Antibody Fv design against the CARD11 PDZ domain

The target is the PDZ domain of human caspase recruitment domain-containing protein 11 (CARD11), a scaffold in lymphocyte antigen receptor signalling. The site spans a helical face, where a tryptophan lies among charged residues, and the neighbouring strands and loops.

Target sequence: QHTTLNGDSLTSQLTLLGGNARGSFVHSVKPGSLAEKAGLREGHQLLLLEGCIRGERQSVPLDTCTKEEAHWTIQRCSGPVTLHYKVNH

Starting antibody Fv: VH: QVQLQQSGPRLVRPSQTLSLTCAISGDSINIPGDAWSWIRQSPSRGLEWLGRTYLLSRWHNDYAVSVKSRITVNPDTSRNQFTLQLNSVTPEDTALYYCARDLDPIPPGILAYWGQGTLVTVSS VL: QSALTQPASVSGSPGQSITISCTGTSSFKIRDTYLTWYQQHPDKAPKVLLYYLNRRRSGVSSRFSGSKSGNTASLTISGLQAEDQADYHCSSLDSKRRAVFGGGTKLTVL

Here is the predicted structure of the unmutated complex.
């Protein structure tokens, strides 16, 4: 599954689970946000981010990132960000 | 436009420490997410990535296994530069050394901007 | 010995297409998002041609394309031109995201 959101506000719409462990999981999603409306939910695993960083389209495998790495990757994006994710059961 | 300008000695004696500096213009090293790497190139071993430093909430380092016990890469934010320190050099460390900035530090390794190169000879 | 294997040299005539391979060893899996191709002319630093396996860097000719089959990535140069004569390097990341380069391929344009 995937959804496209405005990257400039994405870090205010969701938080990630973890510390130094690799793997990006949604910890919380702000109620009423575009991320919630697009279907992102607590427990979803983020797999890939596609976005524009420093004028170049980037594909960043978020499943290899720590929480800190994923946070700063998201914050560096300008314009639309596409998040690929899966629902864990 | 970012430019990387290298400096440092070109001749180093065995067992000494090789130190190189990479000065950055047109951009700031103190921007979270950017990664700054050292690479070397020799006829016998080709291109060899040595290590990087990068800022997230704090400064981090990654180093190649082959040099991990001898290498340090440090930012110097007050001078807008970063350094390579390679201890206990031998003639096998003779190479053309480059600094570079990654395009995307996560995942790193897309080396988009390169310094001019510094040929370092390790010899008595 | 590098975990990425490239042929030492490849040659072609102007106008032809050529392919340069980059194969991971049995213990080194190539991931699409980690695979980068560099072009290096004599006495110059490498420059990025393709990243993420097949995405061209801004300003790179569409004559350059990338693909992968199994654990072998390929750089294809169509419509070969004299200025394509250079060294070509592949790179990838290991499991700790440390960069690894192939041994390089010298392309000669006859």
């Amino acid at each position: 599954q995937h959804t496209t959101l405005n990257g400039d506000s994405l870090t205010s719409q969701l938080t990630l689970l973890g510390g130094n462990a690799r793997g990006s999981f949604v910890h919380s999603v702000k109620p009423g946000s575009l991320a919630e409306k697009a279907g992102l939910r607590e427990g979803h695993q983020l797999l890939l981010l596609e976005g524009c960083i420093r004028g170049e389209r980037q594909s960043v495998p978020l499943d290899t990132c720590t929480k800190e790495e994923a946070h700063w990757t998201i914050q560096r994006c300008s314009g639309p960000v596409t998040l690929h994710y899966k629902v864990n059961h | 436009q970012v430019q990387l300008q290298q400096s440092g000695p070109r001749l180093v004696r065995p067992s000494q420490t090789l130190s190189l500096t990479c000065a950055i213009s047109g951009d700031s090293i103190n921007i979270p997410g950017d990664a700054w790497s050292w690479i070397r190139q020799s006829p016998s071993r080709g291109l060899e990535w040595l290590g990087r430093t990068y800022l997230l909430s704090r400064w981090h380092n990654d180093y190649a296994v082959s040099v991990k016990s001898r290498i340090t890469v440090n930012p110097d934010t007050s001078r807008n530069q970063f350094t390579l320190q390679l201890n206990s050099v031998t003639p096998e460390d003779t190479a053309l050394y480059y600094c570079a900035r990654d395009l995307d530090p996560i995942p790193p390794g897309i080396l988009a901007y390169w310094g001019q190169g510094t040929l370092v000879t390790v010899s008595s | 010995q590098s975990a990425l294997t490239q042929p030492a040299s490849v040659s072609g005539s102007p106008g032809q297409s050529i392919t340069i391979s980059c194969t991971g060893t049995s213990s080194f899996k190539i991931r699409d998002t980690y695979l980068t191709w560099y072009q290096q002319h004599p006495d110059k630093a490498p420059k990025v041609l393709l990243y993420y396996l097949n995405r061209r860097r801004s300003g790179v000719s569409s004559r350059f394309s990338g693909s992968k089959s199994g654990n072998t990535a390929s750089l294809t140069i169509s419509g070969l031109q004299a200025e394509d004569q250079a060294d070509y390097h592949c790179s990838s990341l290991d499991s700790k995201r440390r960069a690894v380069f192939g041994g390089g391929t010298k392309l000669t344009v006859l």

Numbering runs sequentially along each chain. Antibody residues are labelled heavy or light, and all others belong to the target. At the start, heavy Pro32 and heavy Leu56 rest against target Trp72, heavy Ser57 and heavy His60 hydrogen bond to Glu68, and heavy Asp34 forms a salt bridge with Arg54. The light chain mainly covers the stretch from Glu56 to Pro61.

All structures and outcomes here are computed predictions, and none has been checked by experiment. Each design is made from, and compared with, the best one so far, called the working design.

The first design, heavy Leu56→Arg in CDR-H2, is predicted to be harmful. The leucine lies against target Glu68, Glu69 and Trp72, where an arginine could in principle pair with an acid. However, the variant cannot be placed on the target with confidence, so there are no new contacts to interpret. The starting sequence remains the working design.

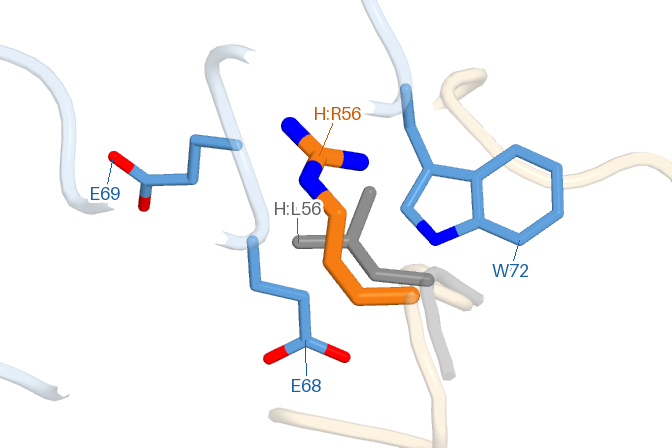
Heavy Leu56→Arg is laid onto the earlier pose beside target Glu68, Glu69 and Trp72, with the old side chain gray, the new one orange and target residues blue. Throughout, dashed lines are the polar contacts of just the one model drawn; a bond that most other predictions lack is treated as absent in the text.

With heavy Pro108→Ser in CDR-H3, predicted binding is improved. Neither residue keeps a steady contact with the target, but the pose shifts. Heavy Asp27 gains a salt bridge to Arg54, and heavy Ile31 and the backbone of heavy Pro32 engage Arg76, while some contacts with Gln58, Val60 and Glu69 are lost. Removing the proline may free the loop and let the antibody settle differently. The mutation is carried forward.

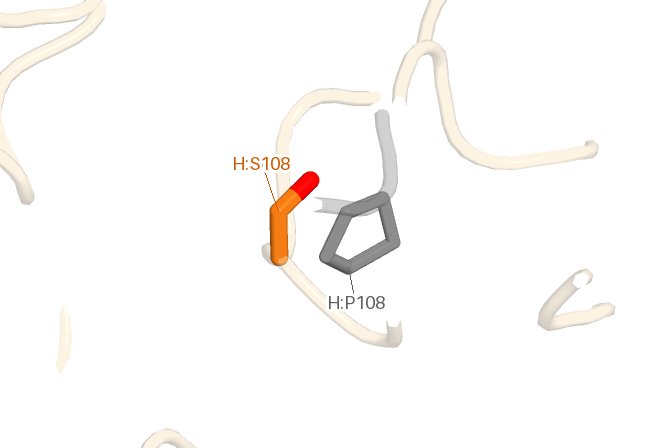
Heavy Pro108→Ser is shown with no target residue near enough to draw.

Heavy Asp104→Thr, also in CDR-H3, is superior by the score. The aspartate only grazes target Ser59, and the threonine only grazes Gln58. Elsewhere, light Tyr52 settles against Ser59 and heavy Ile106 leaves Cys65. These contacts explain little, though it may help to remove a charge that has no partner on the target. The threonine joins the working design.

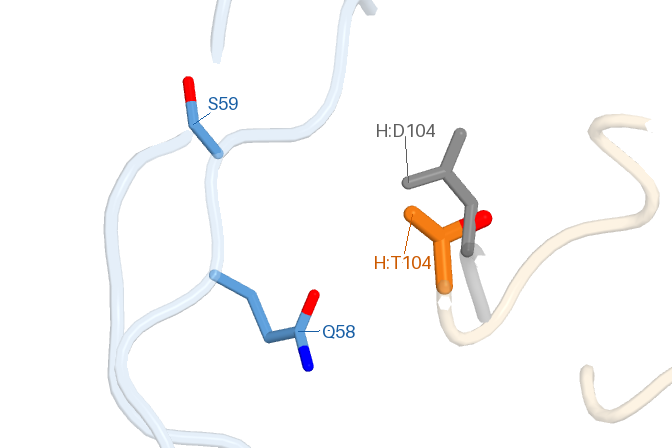
Heavy Asp104→Thr is shown near target Gln58 and Ser59.

Light Tyr52→His in CDR-L2 reduces predicted binding. Histidine keeps the tyrosine's contact with target Ser59, including the hydrogen bond to its backbone, but no longer reaches Pro61. Aromatic rings sit well against proline, so the smaller, more polar ring probably gives up useful surface. The tyrosine stays.

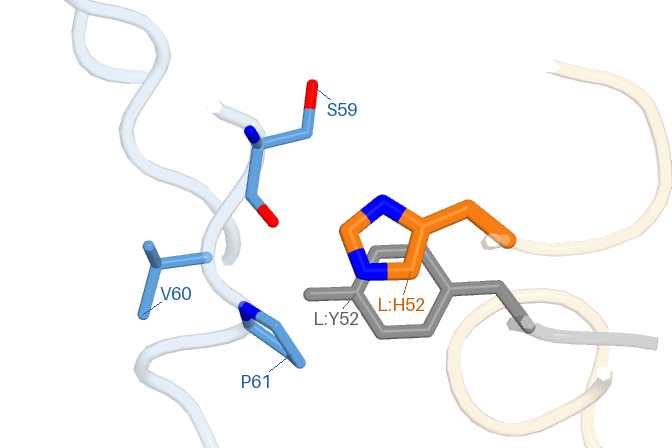
Light Tyr52→His is shown with target Ser59, Val60 and Pro61.

The design carrying heavy Asp34→Gln in CDR-H1 is inferior by the score and is set aside. In the working design, the aspartate forms salt bridges with both target Arg54 and Arg76, whereas the neutral glutamine merely brushes Arg54. The likely lesson is that this basic patch needs a negative charge, for which a polar amide is a poor substitute.

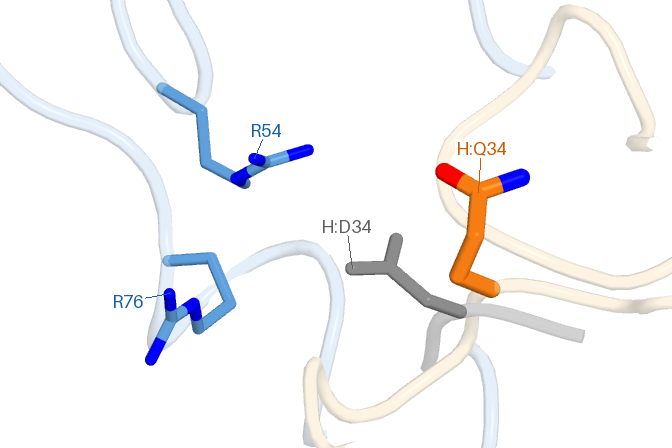
Heavy Asp34→Gln is shown with target Arg54 and Arg76.

Combining heavy Arg58→Ser in CDR-H2 with heavy Ile106→Phe in CDR-H3 leaves predicted binding essentially unchanged. Heavy position 58 is at the fringe of target Glu68 with either side chain. The phenylalanine keeps the isoleucine's contact with Val60 and exchanges Glu69 for Cys65. This could be an even trade, or the two mutations could offset each other. Neither is adopted from this design.

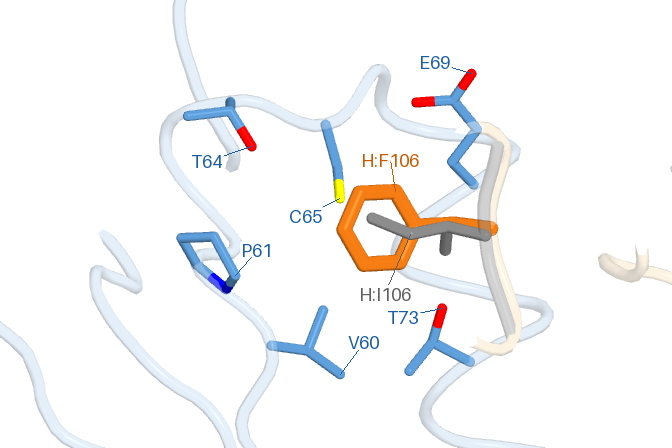
Heavy Ile106→Phe is shown among target Val60, Pro61, Thr64, Cys65, Glu69 and Thr73.

Heavy Pro32→Phe in CDR-H1 together with heavy Ile106→Arg is predicted to be harmful. The phenylalanine reproduces the proline's contacts with target Trp72 and Arg76. The arginine leaves Val60, lies along Cys65 and Glu69, and hydrogen bonds to the backbone of Pro61. Meanwhile, heavy Leu56 and heavy Ser57 lose contacts with the helix glutamates. That loosening may account for the result, but it cannot be assigned to either mutation, and both are dropped.

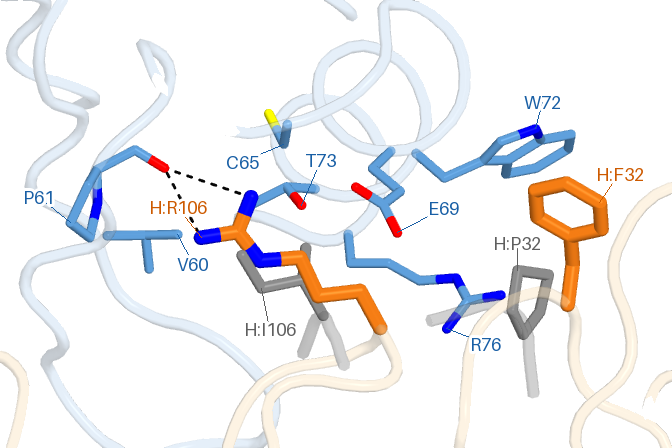
Heavy Ile106→Arg and heavy Pro32→Phe are shown with target residues including Val60, Pro61, Cys65, Glu69, Trp72 and Arg76.

Predicted binding is sharply reduced by heavy Arg101→Trp in CDR-H3. The arginine sits close to target Arg54, an apparent repulsion that tryptophan replaces with direct contact. Yet heavy Ser57 loses its hydrogen bond to Trp72, and heavy His60 loses its bond to Glu68. The local contacts do not explain so large a penalty. The arginine, which is retained, may support the loop from its base in a way that a bulky ring cannot.

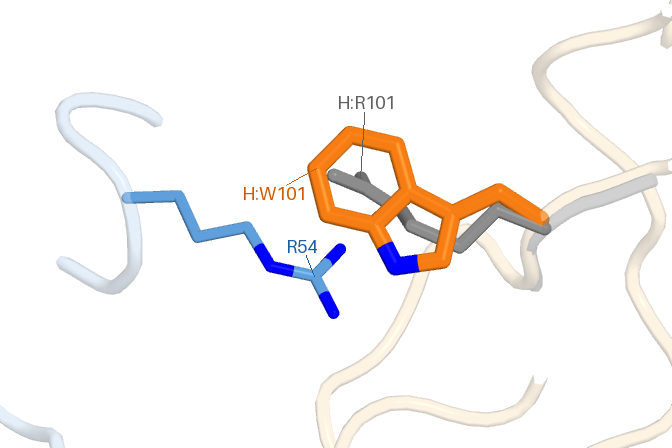
Heavy Arg101→Trp is shown beside target Arg54.

Heavy Ile31→Glu in CDR-H1 and light Thr33→Ser in CDR-L1 are together predicted to be harmless, with no clear benefit. The glutamate adds a salt bridge to target Arg76, and the serine stays against Pro61 while adding a hydrogen bond to Asp63. However, CDR-H2 loses hydrogen bonds to Glu68 and Trp72. These losses, or the cost of stripping water from polar groups, may cancel the gains. The working design stays as it is.

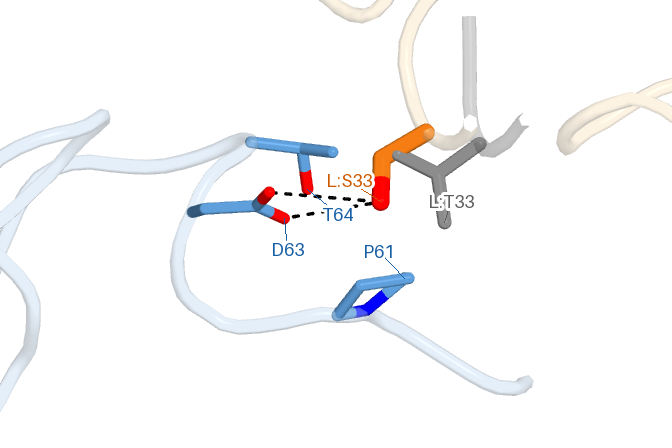
Light Thr33→Ser is shown with target Pro61, Asp63 and Thr64.

Heavy Ser57→Phe in CDR-H2 gives an inferior design by the score. The serine hydrogen bonds to target Glu68 through both backbone and side chain, and also to Trp72. Phenylalanine still touches Glu68 but makes none of these bonds, and the bond from heavy His60 to Glu68 disappears too. A small polar residue seems to suit this spot better than a large nonpolar one, and the serine is kept.

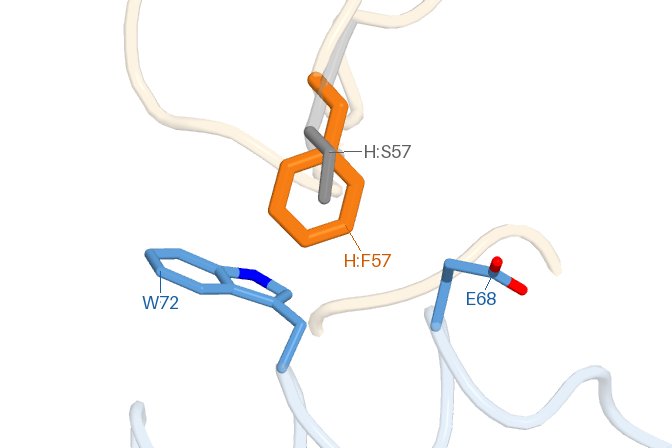
Heavy Ser57→Phe is shown with target Glu68 and Trp72.

With heavy Pro32→Gln, predicted binding is reduced. Glutamine preserves the contact with target Trp72 and the backbone hydrogen bond to Arg76, but heavy Leu56 and heavy Ser57 both lose their hold on Trp72. Both designs that replace this proline disturb CDR-H2 contacts, which suggests that its rigidity helps seat the antibody on the helix. The proline remains.

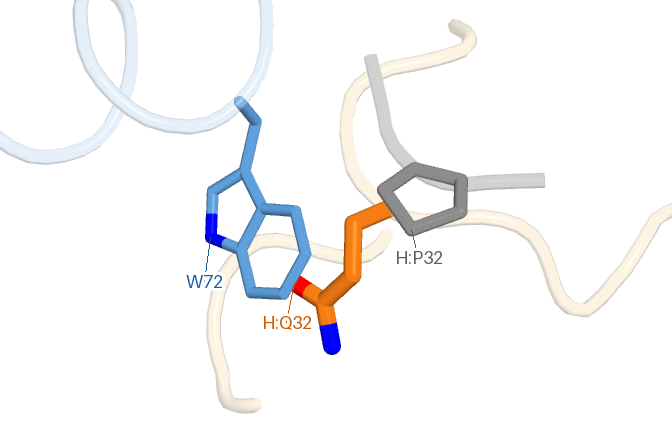
Heavy Pro32→Gln is shown against target Trp72.

The design pairing heavy Leu56→Arg with heavy Ile106→Phe greatly improves predicted binding. The arginine forms a salt bridge with target Glu68 while staying against Trp72. Where isoleucine meets Val60 and Glu69, the phenylalanine also reaches Cys65 and Trp72, spanning strand and helix. Heavy Leu103 gains a backbone hydrogen bond to Gln58 and heavy Tyr113 bonds to Glu56, although the salt bridge from heavy Asp27 to Arg54 is among the contacts lost.

The same arginine is harmful by the score in the starting sequence, and the same phenylalanine brings no gain alongside heavy Ser58. The two may cooperate around Trp72, but the arginine could also depend on the CDR-H3 mutations adopted in between. Both enter the working design.

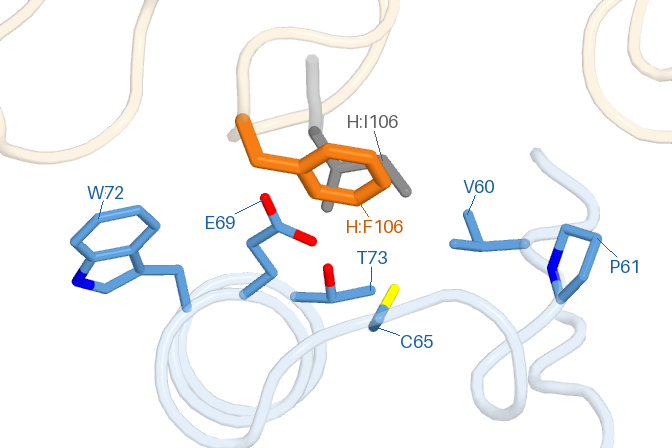
Heavy Ile106→Phe is shown among target Val60, Pro61, Cys65, Glu69, Trp72 and Thr73.

Heavy Pro105→Ile in CDR-H3 is predicted to be very harmful. The proline nestles among target Ile53, Trp72, Thr73 and Arg76, whereas isoleucine keeps only Trp72 and Arg76. Hydrophobic character alone appears insufficient here. The compact ring probably both fits between strand and helix and holds the loop in shape, and it is retained.

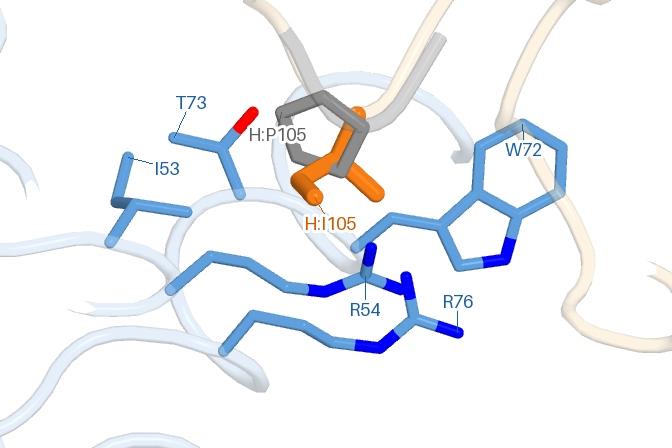
Heavy Pro105→Ile is shown with target Ile53, Arg54, Trp72, Thr73 and Arg76.

Heavy Gly33→Tyr in CDR-H1 is inferior by the score. The glycine hardly reaches target Trp72, and the tyrosine makes fuller contact with it. However, the backbone hydrogen bond of heavy Pro32 moves from Arg76 to Trp72, and heavy Arg56 loses its salt bridge to Glu68. Added bulk seems to displace neighbours on an already occupied surface, so the glycine stays.

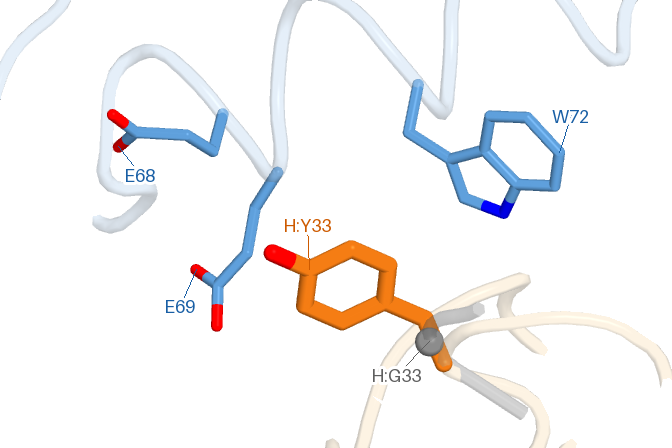
Heavy Gly33→Tyr is shown with target Glu68, Glu69 and Trp72.

The reversion heavy Arg56→Leu, combined with light Tyr52→Arg, strongly reduces predicted binding. The leucine touches target Glu68 and Glu69 but lacks the salt bridge and the Trp72 contact. The new light chain arginine keeps Pro61 and adds Leu48 and a hydrogen bond to Ser59, while neighbouring light Tyr51 loses its bond to the Ser59 backbone. The result fits an important role for heavy Arg56, although either mutation could contribute. Neither is kept.

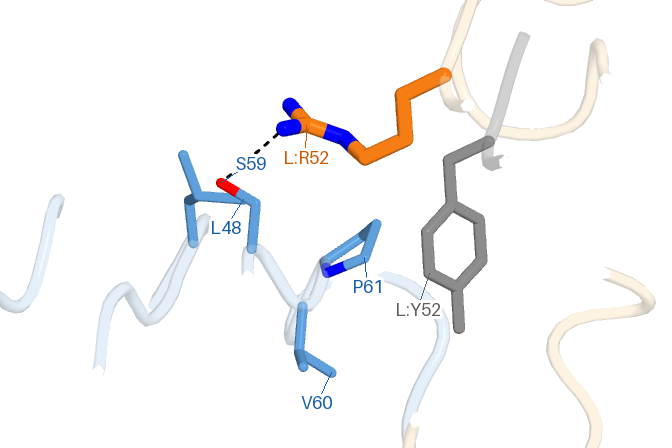
Light Tyr52→Arg is shown with target Leu48, Ser59, Val60 and Pro61.

A design with heavy Arg101→Tyr and the framework mutation light Tyr51→Asn is far inferior by the score. The new tyrosine lies against target Arg54 and hydrogen bonds to it, and the asparagine preserves the bond to the Ser59 backbone. Farther away, heavy Arg56 loses its salt bridge to Glu68 and heavy Pro105 parts from Ile53. An aromatic ring at heavy position 101 may again be unsettling the interface, but its effect cannot be separated from that of the light mutation. Both are discarded.

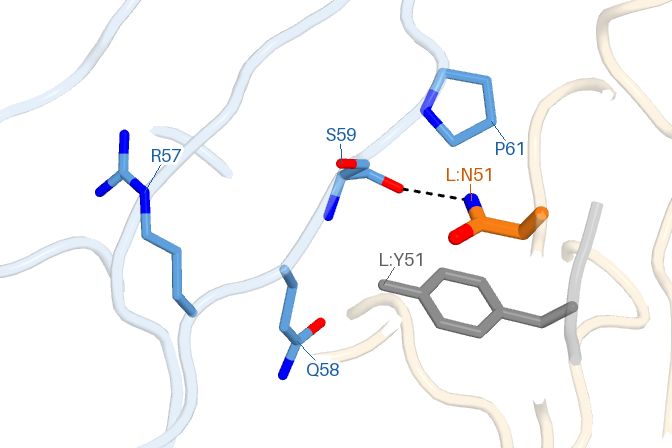
Light Tyr51→Asn is shown with target Arg57, Gln58, Ser59 and Pro61.

Heavy Tyr113→Arg in CDR-H3 with light Arg55→His in CDR-L2 is predicted to be harmful. The tyrosine's hydrogen bond to target Glu56 is lost, and the arginine finds no lasting partner despite its complementary charge. The shorter histidine keeps Ser59 but no longer reaches Leu48. Either loss could outweigh the new contacts between CDR-H3 and Arg54, and the pair is not adopted.

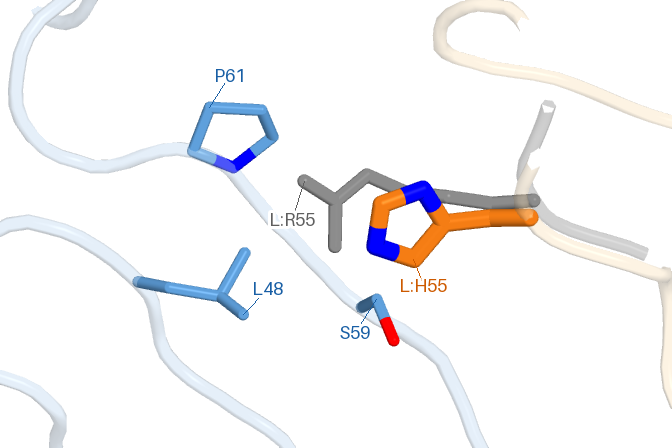
Light Arg55→His is shown with target Leu48, Ser59 and Pro61.

The best design overall carries heavy Leu56→Arg, heavy Asp104→Thr, heavy Ile106→Phe and heavy Pro108→Ser, with the light chain unaltered. Its predicted binding is greatly improved over the start, and its interface is modelled with confidence.

Final sequence: VH: QVQLQQSGPRLVRPSQTLSLTCAISGDSINIPGDAWSWIRQSPSRGLEWLGRTYLRSRWHNDYAVSVKSRITVNPDTSRNQFTLQLNSVTPEDTALYYCARDLTPFPSGILAYWGQGTLVTVSS VL: QSALTQPASVSGSPGQSITISCTGTSSFKIRDTYLTWYQQHPDKAPKVLLYYLNRRRSGVSSRFSGSKSGNTASLTISGLQAEDQADYHCSSLDSKRRAVFGGGTKLTVL

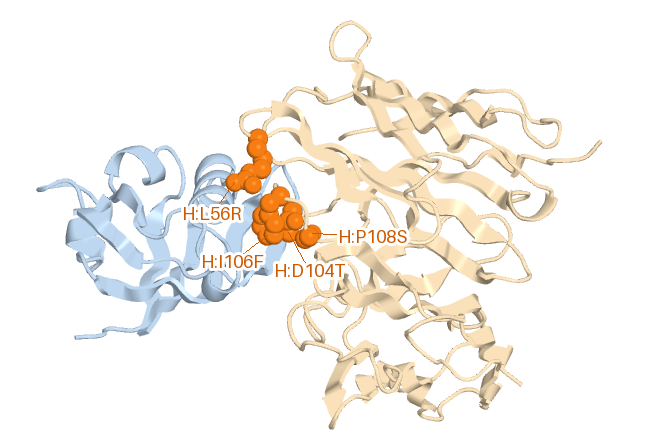
The whole final complex is shown with the target pale blue, the antibody pale orange and the side chains that differ from the start as orange spheres.

The predictions favor a binder that surrounds target Trp72 with closely fitting side chains: prolines at heavy 32 and 105, and a phenylalanine at heavy 106 paired with an arginine at heavy 56 that also reaches Glu68. They favor an acid at heavy 34 facing Arg54, small residues at heavy 33 and 57, and threonine and serine at heavy 104 and 108, which probably act indirectly. Along the strands, tyrosine at light 52 covers Pro61 better than histidine. Light Tyr51, light Arg55 and heavy Tyr113 engage Ser59, Leu48 and Glu56, though the evidence for keeping them comes only from paired mutations.

The predictions disfavor replacing the prolines at heavy 32 and 105, neutralizing heavy Asp34, and placing large rings at heavy 33, 57 or 101. Heavy Arg101 is best left in place despite the like charge nearby. A new local contact is no assurance of better predicted binding, especially when it costs the existing hold on target Glu68 and Trp72.